Side-chain swaps in a minibinder against a limonene-1,2-epoxide hydrolase domain

A surface that mixes nonpolar, polar and charged groups poses a double problem: a binder must cover the greasy parts while replacing the hydrogen bonds that the polar parts make with water. The site considered here is such a surface, formed by helices and loops of the limonene-1,2-epoxide hydrolase domain-containing protein from Novosphingobium sp. PC22D. The binder is a helical miniprotein of 89 residues. All structures and binding changes described here are computational predictions, not experimental observations.

Target sequence: MKPPDERVALVEAFCEAWSGPDWERIEALLAAEILYLNGPLPPLRGHAAVMNYLQSAGPFDAVRWDILHIARRGDTVLTERVDRMWMDGRTVALPIMGAFRLENGLIAEWRDYFDLASYRAQQTAVD

Starting binder sequence: MTREELKEKIDKIFEKYKGSLDPDDFAFLHENVTNLFVNQEDLKNYKPLSDEEVKQILDAFQVQYGMSEGMKKDLEKVIIERQKERREQ

Backbone model:
Amino acid sequence: MKPPDERVALVEAFCEAWSGPDWERIEALLAAEILYLNGPLPPLRGHAAVMNYLQSAGPFDAVRWDILHIARRGDTVLTERVDRMWMDGRTVALPIMGAFRLENGLIAEWRDYFDLASYRAQQTAVD
Amino acid sequence: MTREELKEKIDKIFEKYKGSLDPDDFAFLHENVTNLFVNQEDLKNYKPLSDEEVKQILDAFQVQYGMSEGMKKDLEKVIIERQKERREQ
Repeated sequence: MKPPDERVALVEAFCEAWSGPDWERIEALLAAEILYLNGPLPPLRGHAAVMNYLQSAGPFDAVRWDILHIARRGDTVLTERVDRMWMDGRTVALPIMGAFRLENGLIAEWRDYFDLASYRAQQTAVD
Repeated sequence: MTREELKEKIDKIFEKYKGSLDPDDFAFLHENVTNLFVNQEDLKNYKPLSDEEVKQILDAFQVQYGMSEGMKKDLEKVIIERQKERREQ
């Protein structure tokens, strides 16, 4: 029996941490000089900038990141996800392709690709 | 300066450079600069940014949206001043 891939497991744990969100767990998994690309937004670099940005998306009633597929090549883990967020009776379900480069057991680069127009439409929809 | 004064200075900078970019890109840039550098101060665990972090973020905005060097420097100045004050508190 082969041991679990530590890099895949780390990214799975990171995605699971969003189910709170567990900000302490999320913060602990990001490198000091993390590079974060969030779709059409300019890249953010630095632990403080990224944590400020991530926390600004809330507050959430609930969050769940569903991994549909996960794969690894070298130090990079790739995910196909649906990121689900519930806020004040609104639901966002956002398909995302993500790439996570790991270094020293931490996320050093995190790149998410998604459709911004779909995200904005779901945030502002009133049913 | 206060956070409210920073917001006013940022808004005036965007007015000064109005018409310098595609209108949709310009509005998106204004929204994102405001969110990153003003609105996020409301976070309970807000962490002030270093001068280097502010410069790197604005460099990335310049590359992605085509912001002029003048506009970038105007934003950099007022944002760094506010962040320094937050670090010293």

Each trial makes its swaps in the working design, the best binder so far, and is compared with it. Swaps always refer to binder positions.

Trial 1 is E31I+E53F. Binder E31, in helix 2, has no stable contact with the target, while E53, in helix 3, grazes target R45, G46, A48 and A49. Computed binding goes down. The variant has no reliable placement on the target, so contacts cannot explain the result. Both swaps trade a charge for a bulky nonpolar group, and either could be responsible.

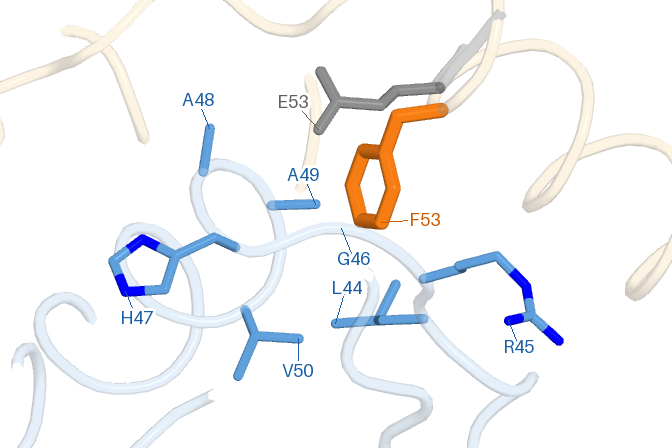
E53F overlaid on the earlier pose near target R45, A48 and A49, with the old side chain gray, the new one orange and target residues blue. Each close-up shows one of several predicted models, with close polar atoms joined by dashes; the text goes by what most predictions agree on, which may be fewer bonds.

Trial 2 is Q40R+Q64E. Binder Q40, in helix 2, lies against target N52 and S56 and hydrogen bonds to the serine; Q64, in helix 3, bonds to the backbone of target P40. The pair lowers computed binding and leaves the pose uncertain. Glutamate cannot donate a hydrogen bond to a backbone carbonyl as glutamine can, which may matter, but its effect cannot be separated from that of the arginine.

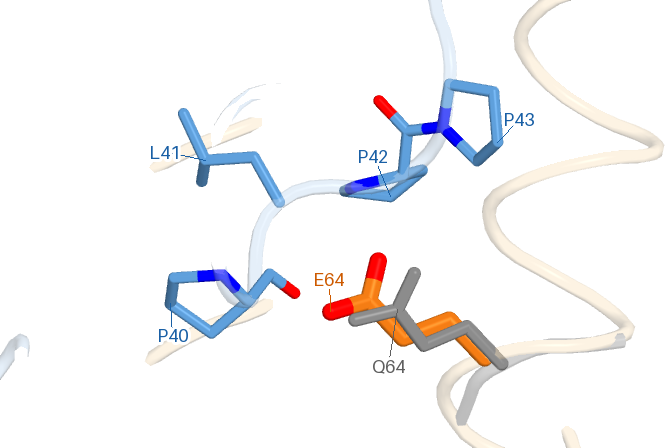
Q64E overlaid on the earlier pose, beside target P40, L41, P42 and P43.

Trial 3, Q56R+Y65F, alters helix 3 residues that only brush the target, at R45 and L41 respectively. Computed binding falls, and no dependable pose emerges. An arginine near target R45 might be repelled, although the loss of the tyrosine hydroxyl could also contribute.

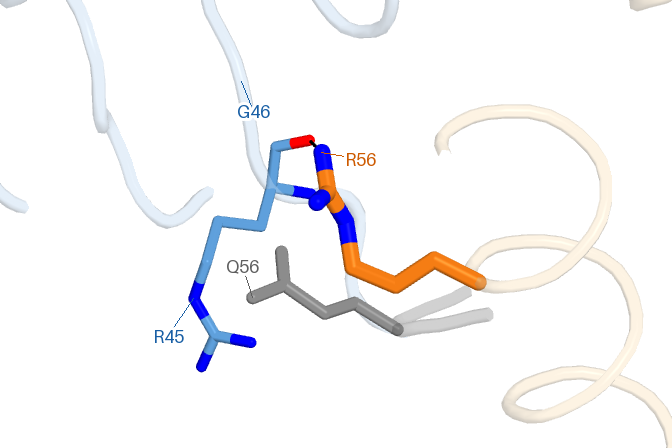
Q56R beside target R45 and G46.

Trial 4 is Q64N alone, shortening the side chain that bonds to the backbone of target P40. Computed binding goes down, with the binder's position unresolved. Asparagine keeps the amide but is one methylene shorter, so a loss of reach is a plausible cause.

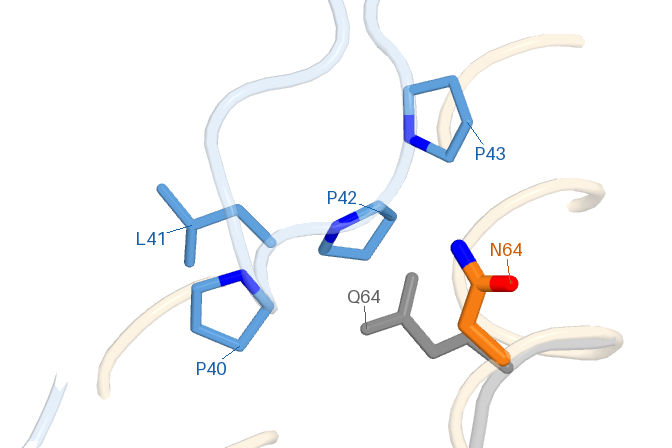
Q64N overlaid on the earlier pose, beside target P40 through P43.

Trial 5, L36H, replaces a helix 2 leucine that rests on target Y53. The result is a drop in computed binding. No trustworthy complex is predicted, but a flat, polar imidazole is probably a poor substitute for leucine's branched hydrocarbon against the tyrosine.

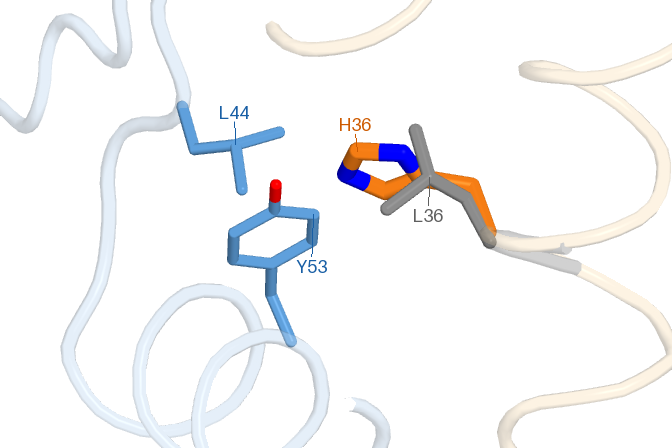
L36H overlaid on the earlier pose, near target L44 and Y53.

Trial 6 is N32R, at a helix 2 position with no stable target contact. Computed binding goes up sharply, and the variant becomes the working design. R32 lies along target Y53, S56 and A57, hydrogen bonding to the backbone of Y53 and S56 and to the serine side chain. Arginine's length probably bridges a gap that asparagine cannot, and its guanidinium is well suited to the carbonyls exposed near the end of a helix. Elsewhere, binder D24 meets target T124 and binder N35 bonds to the backbone of target G58, while binder L43 leaves target Q55. The modelled pose also shifts, giving some other binder residues new partners.

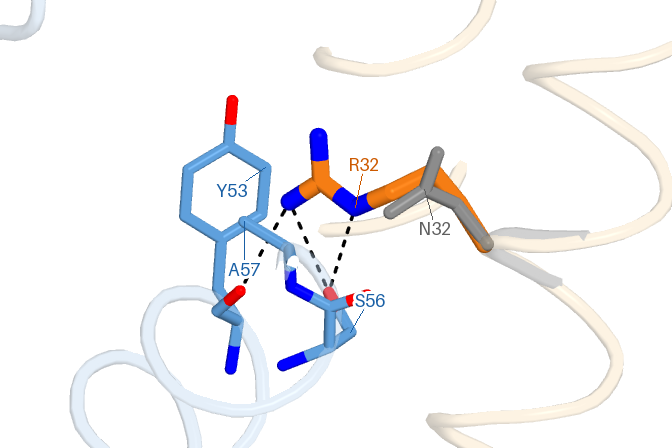
N32R with target Y53, S56 and A57, the old binder overlaid on the new pose.

Trial 7, F61W, enlarges a helix 3 ring that now sits against target Y53. Computed binding decreases. The tryptophan still touches Y53, but binder L36 loses its contact with that tyrosine, and binder Q40 trades packing against target N52 for a hydrogen bond. The larger ring may disturb the fit of its neighbours.

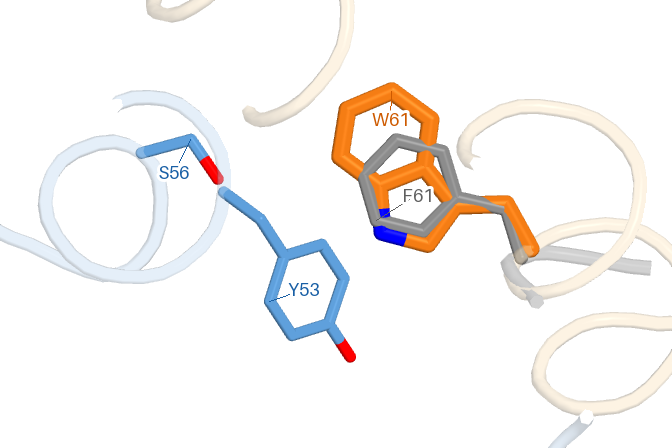
F61W beside target Y53 and S56.

Trial 8 is Q40P. The glutamine leans on target N52 and bonds to its backbone. Computed binding is essentially unchanged, and the swap is not kept. Proline makes no lasting contact, but binder L43 settles against target N52 and Q55. Binder F28 also exchanges target T124 for R90, and binder R32 and N35 lose some contact with target S56. Gains may offset losses, which suggests that the glutamine is dispensable in this design.

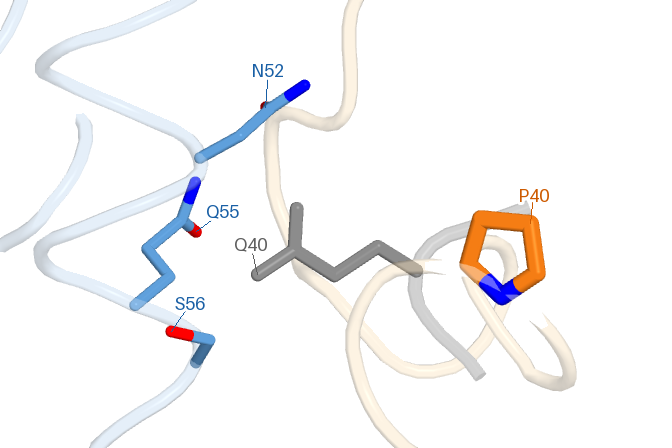
Q40P beside target N52, Q55 and S56.

Trial 9 is Q56L+Y65W. Binder Q56 touches target L44 and hydrogen bonds to the backbone of R45, while binder Y65 just reaches target R120. Computed binding goes down steeply. The tryptophan spreads over target R120, Q123 and T124, but the leucine only skims P43 and L44, and binder R32 loses its bond to the backbone of target Y53. The lost backbone bonds may outweigh the added packing, though neither swap is tested alone.

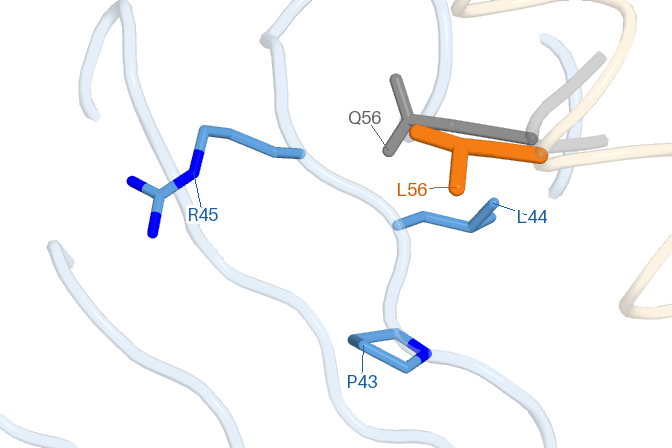
Q56L beside target P43, L44 and R45.

Trial 10, L36Q, puts an amide where leucine nestles among target N52, Y53 and S56. A large fall in computed binding follows. The glutamine bonds to target S56 and the backbone of N52 but no longer covers Y53, and binder R32 loses its backbone bonds to target Y53 and S56. The new polar contacts seem to come at the expense of more valuable ones.

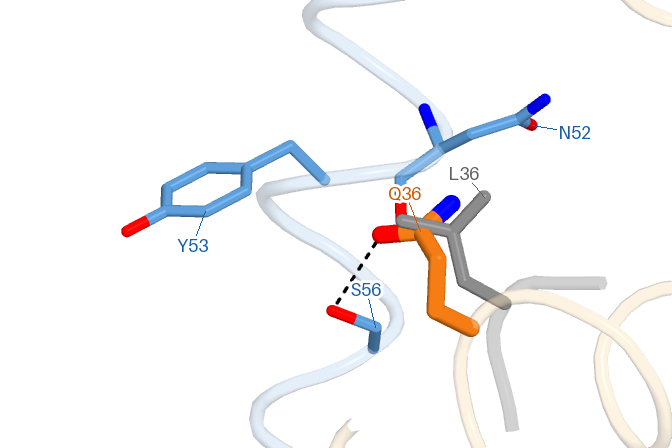
L36Q among target N52, Y53 and S56.

Trial 11 is E31Q+Q64E. Binder E31 still lacks a regular partner, whereas Q64 now lies against target L41 and hydrogen bonds to target Y53. Computed binding rises, and both swaps are carried forward. Q31 lightly touches target G58 and M87, and E64 keeps the glutamine's contacts, so the contacts offer little explanation. A negative charge near target R120 may help, as may removing one at position 31. Q64E was part of a losing pair in trial 2, but with another companion swap and in another pose.

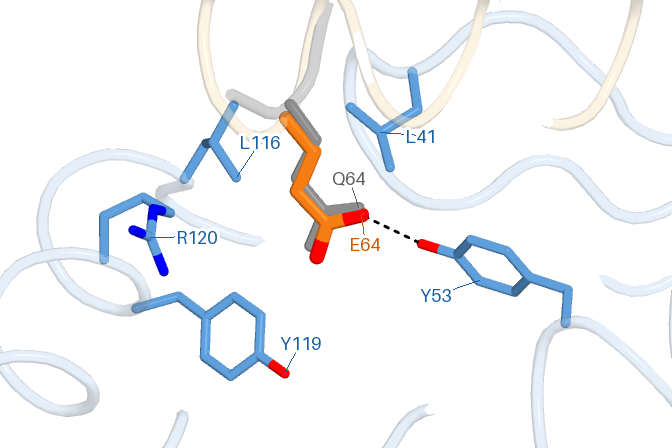
Q64E with target L41, Y53, L116, Y119 and R120.

Trial 12 is E53I+Q56V. Binder E53 rests on target A49, and Q56 bonds to the backbone of target R45. Computed binding drops substantially. The isoleucine contacts target L44 and A49 and the valine contacts P42 and L44, but the backbone bond is gone, and binder V63 and E64 lose their packing on target P42 and L41, respectively. As in trial 9, nonpolar contact appears not to compensate for what Q56 provides, although the companion swap again prevents firm attribution.

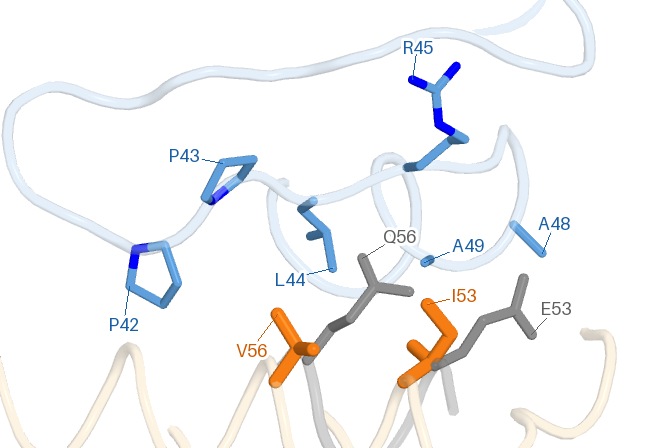
E53I+Q56V beside target P42, L44, R45 and A49.

Trial 13, F61N+E64D, changes residues that both engage target Y53: F61 by packing, and E64, which also touches target L41, by a hydrogen bond. Computed binding goes far down, and the binder can no longer be placed with confidence. Removing the ring and shortening the acid could each loosen the hold on the tyrosine.

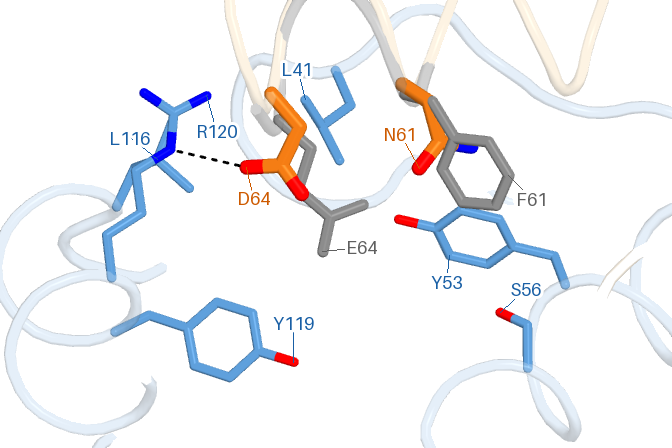
F61N+E64D near target L41, Y53, S56 and R120.

Trial 14 is E53D+Y65F. Binder E53 contacts target A49, and Y65 lies against target R120. Computed binding goes up, so both swaps join the working design. Each new residue keeps its predecessor's partner. Binder Q40 gains hydrogen bonds to target N52 and the backbone of S56 and moves its packing from N52 to Q55, while binder R32 stops packing against target Y53. The benefit may come from a small resettling of the interface, and it cannot be assigned to either swap.

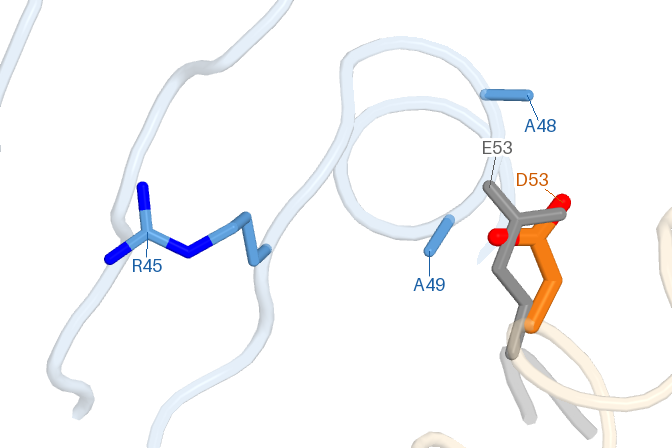
E53D beside target R45, A48 and A49.

Trial 15, F65L, replaces the ring lying on target R120 with a smaller aliphatic group. This sends computed binding sharply down. Leucine hardly reaches the arginine, and binder R32 loses its bond to the backbone of target Y53. An aromatic face probably suits R120 better because it offers a broad surface and can attract the positive charge.

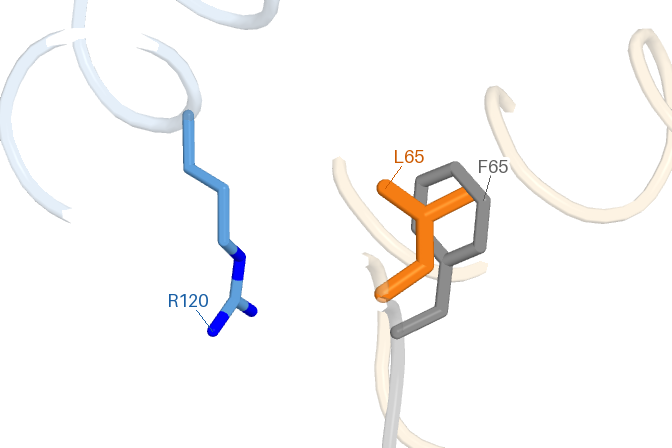
F65L beside target R120.

Trial 16 is F28Q+L36R, both in helix 2. F28 covers target Q123 and T124, and L36 sits against target N52, Y53 and S56. Computed binding is much lower, with no well-defined pose. Both swaps put polar groups where nonpolar side chains were packed, and either could account for the loss.

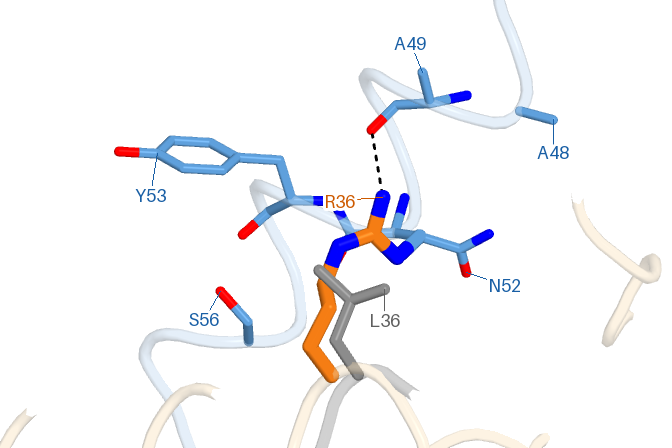
L36R near target A48, A49, N52, Y53 and S56.

Trial 17 is L36Y+F61M. Both original residues touch target Y53, and the leucine also meets target N52 and S56. Computed binding falls by a wide margin, and the predicted arrangement is too uncertain to supply new contacts. Tyrosine may be too bulky at position 36, or flexible methionine may fail to replace the ring at 61.

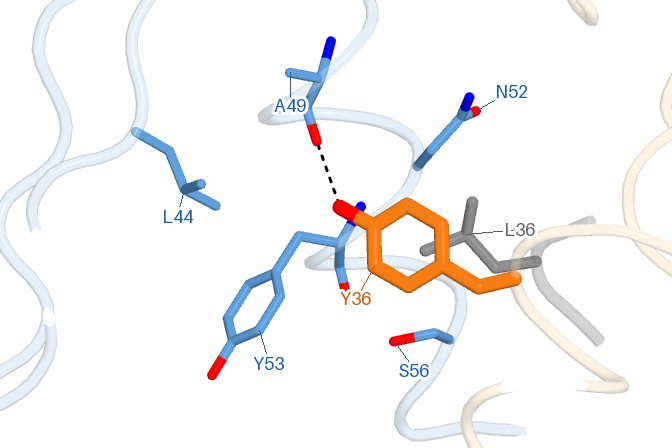
L36Y near target L44, A49, N52, Y53 and S56.

The best design overall is the one from trial 14. It carries E31Q+N32R+E53D+Q64E+Y65F, and its computed binding is far above that of the starting binder, with a confidently predicted interface.

Final binder sequence: MTREELKEKIDKIFEKYKGSLDPDDFAFLHQRVTNLFVNQEDLKNYKPLSDEDVKQILDAFQVEFGMSEGMKKDLEKVIIERQKERREQ

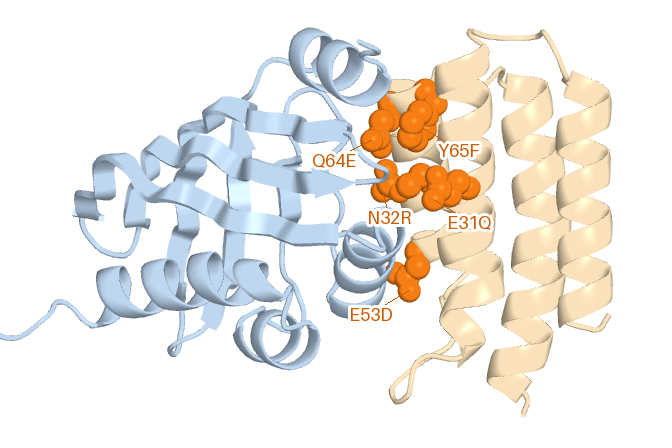
The final complex, with the target pale blue, the binder pale orange and side chains that differ from the start shown as orange spheres.

The predictions favor a binder that surrounds target Y53 and offers hydrogen bonds to the nearby backbone. On binder helix 2, the clearest preference is for arginine at 32, a long donor that reaches the backbone of target Y53 and S56. Leucine is favored at 36, over both histidine and glutamine. Binder N35 adds bonds to the backbone of target S56 and G58, and binder F28 covers target Q123 and T124, though neither is tested alone. Position 40 appears more tolerant.

On binder helix 3, the predictions favor phenylalanine at 61 against target Y53 and an aromatic ring at 65 against target R120. In the final model, binder E64 bonds to target Y53 and, like binder D25, forms a salt bridge with target R120. Support for that glutamate, for glutamine at 31, for aspartate at 53 and for a glutamine at 56 that bonds to the target backbone comes only from paired swaps. The changes to avoid, by these predictions, are polar residues at 36, a larger ring at 61, a shorter side chain at 64, loss of the ring at 65, and nonpolar additions that sacrifice hydrogen bonds to the target backbone.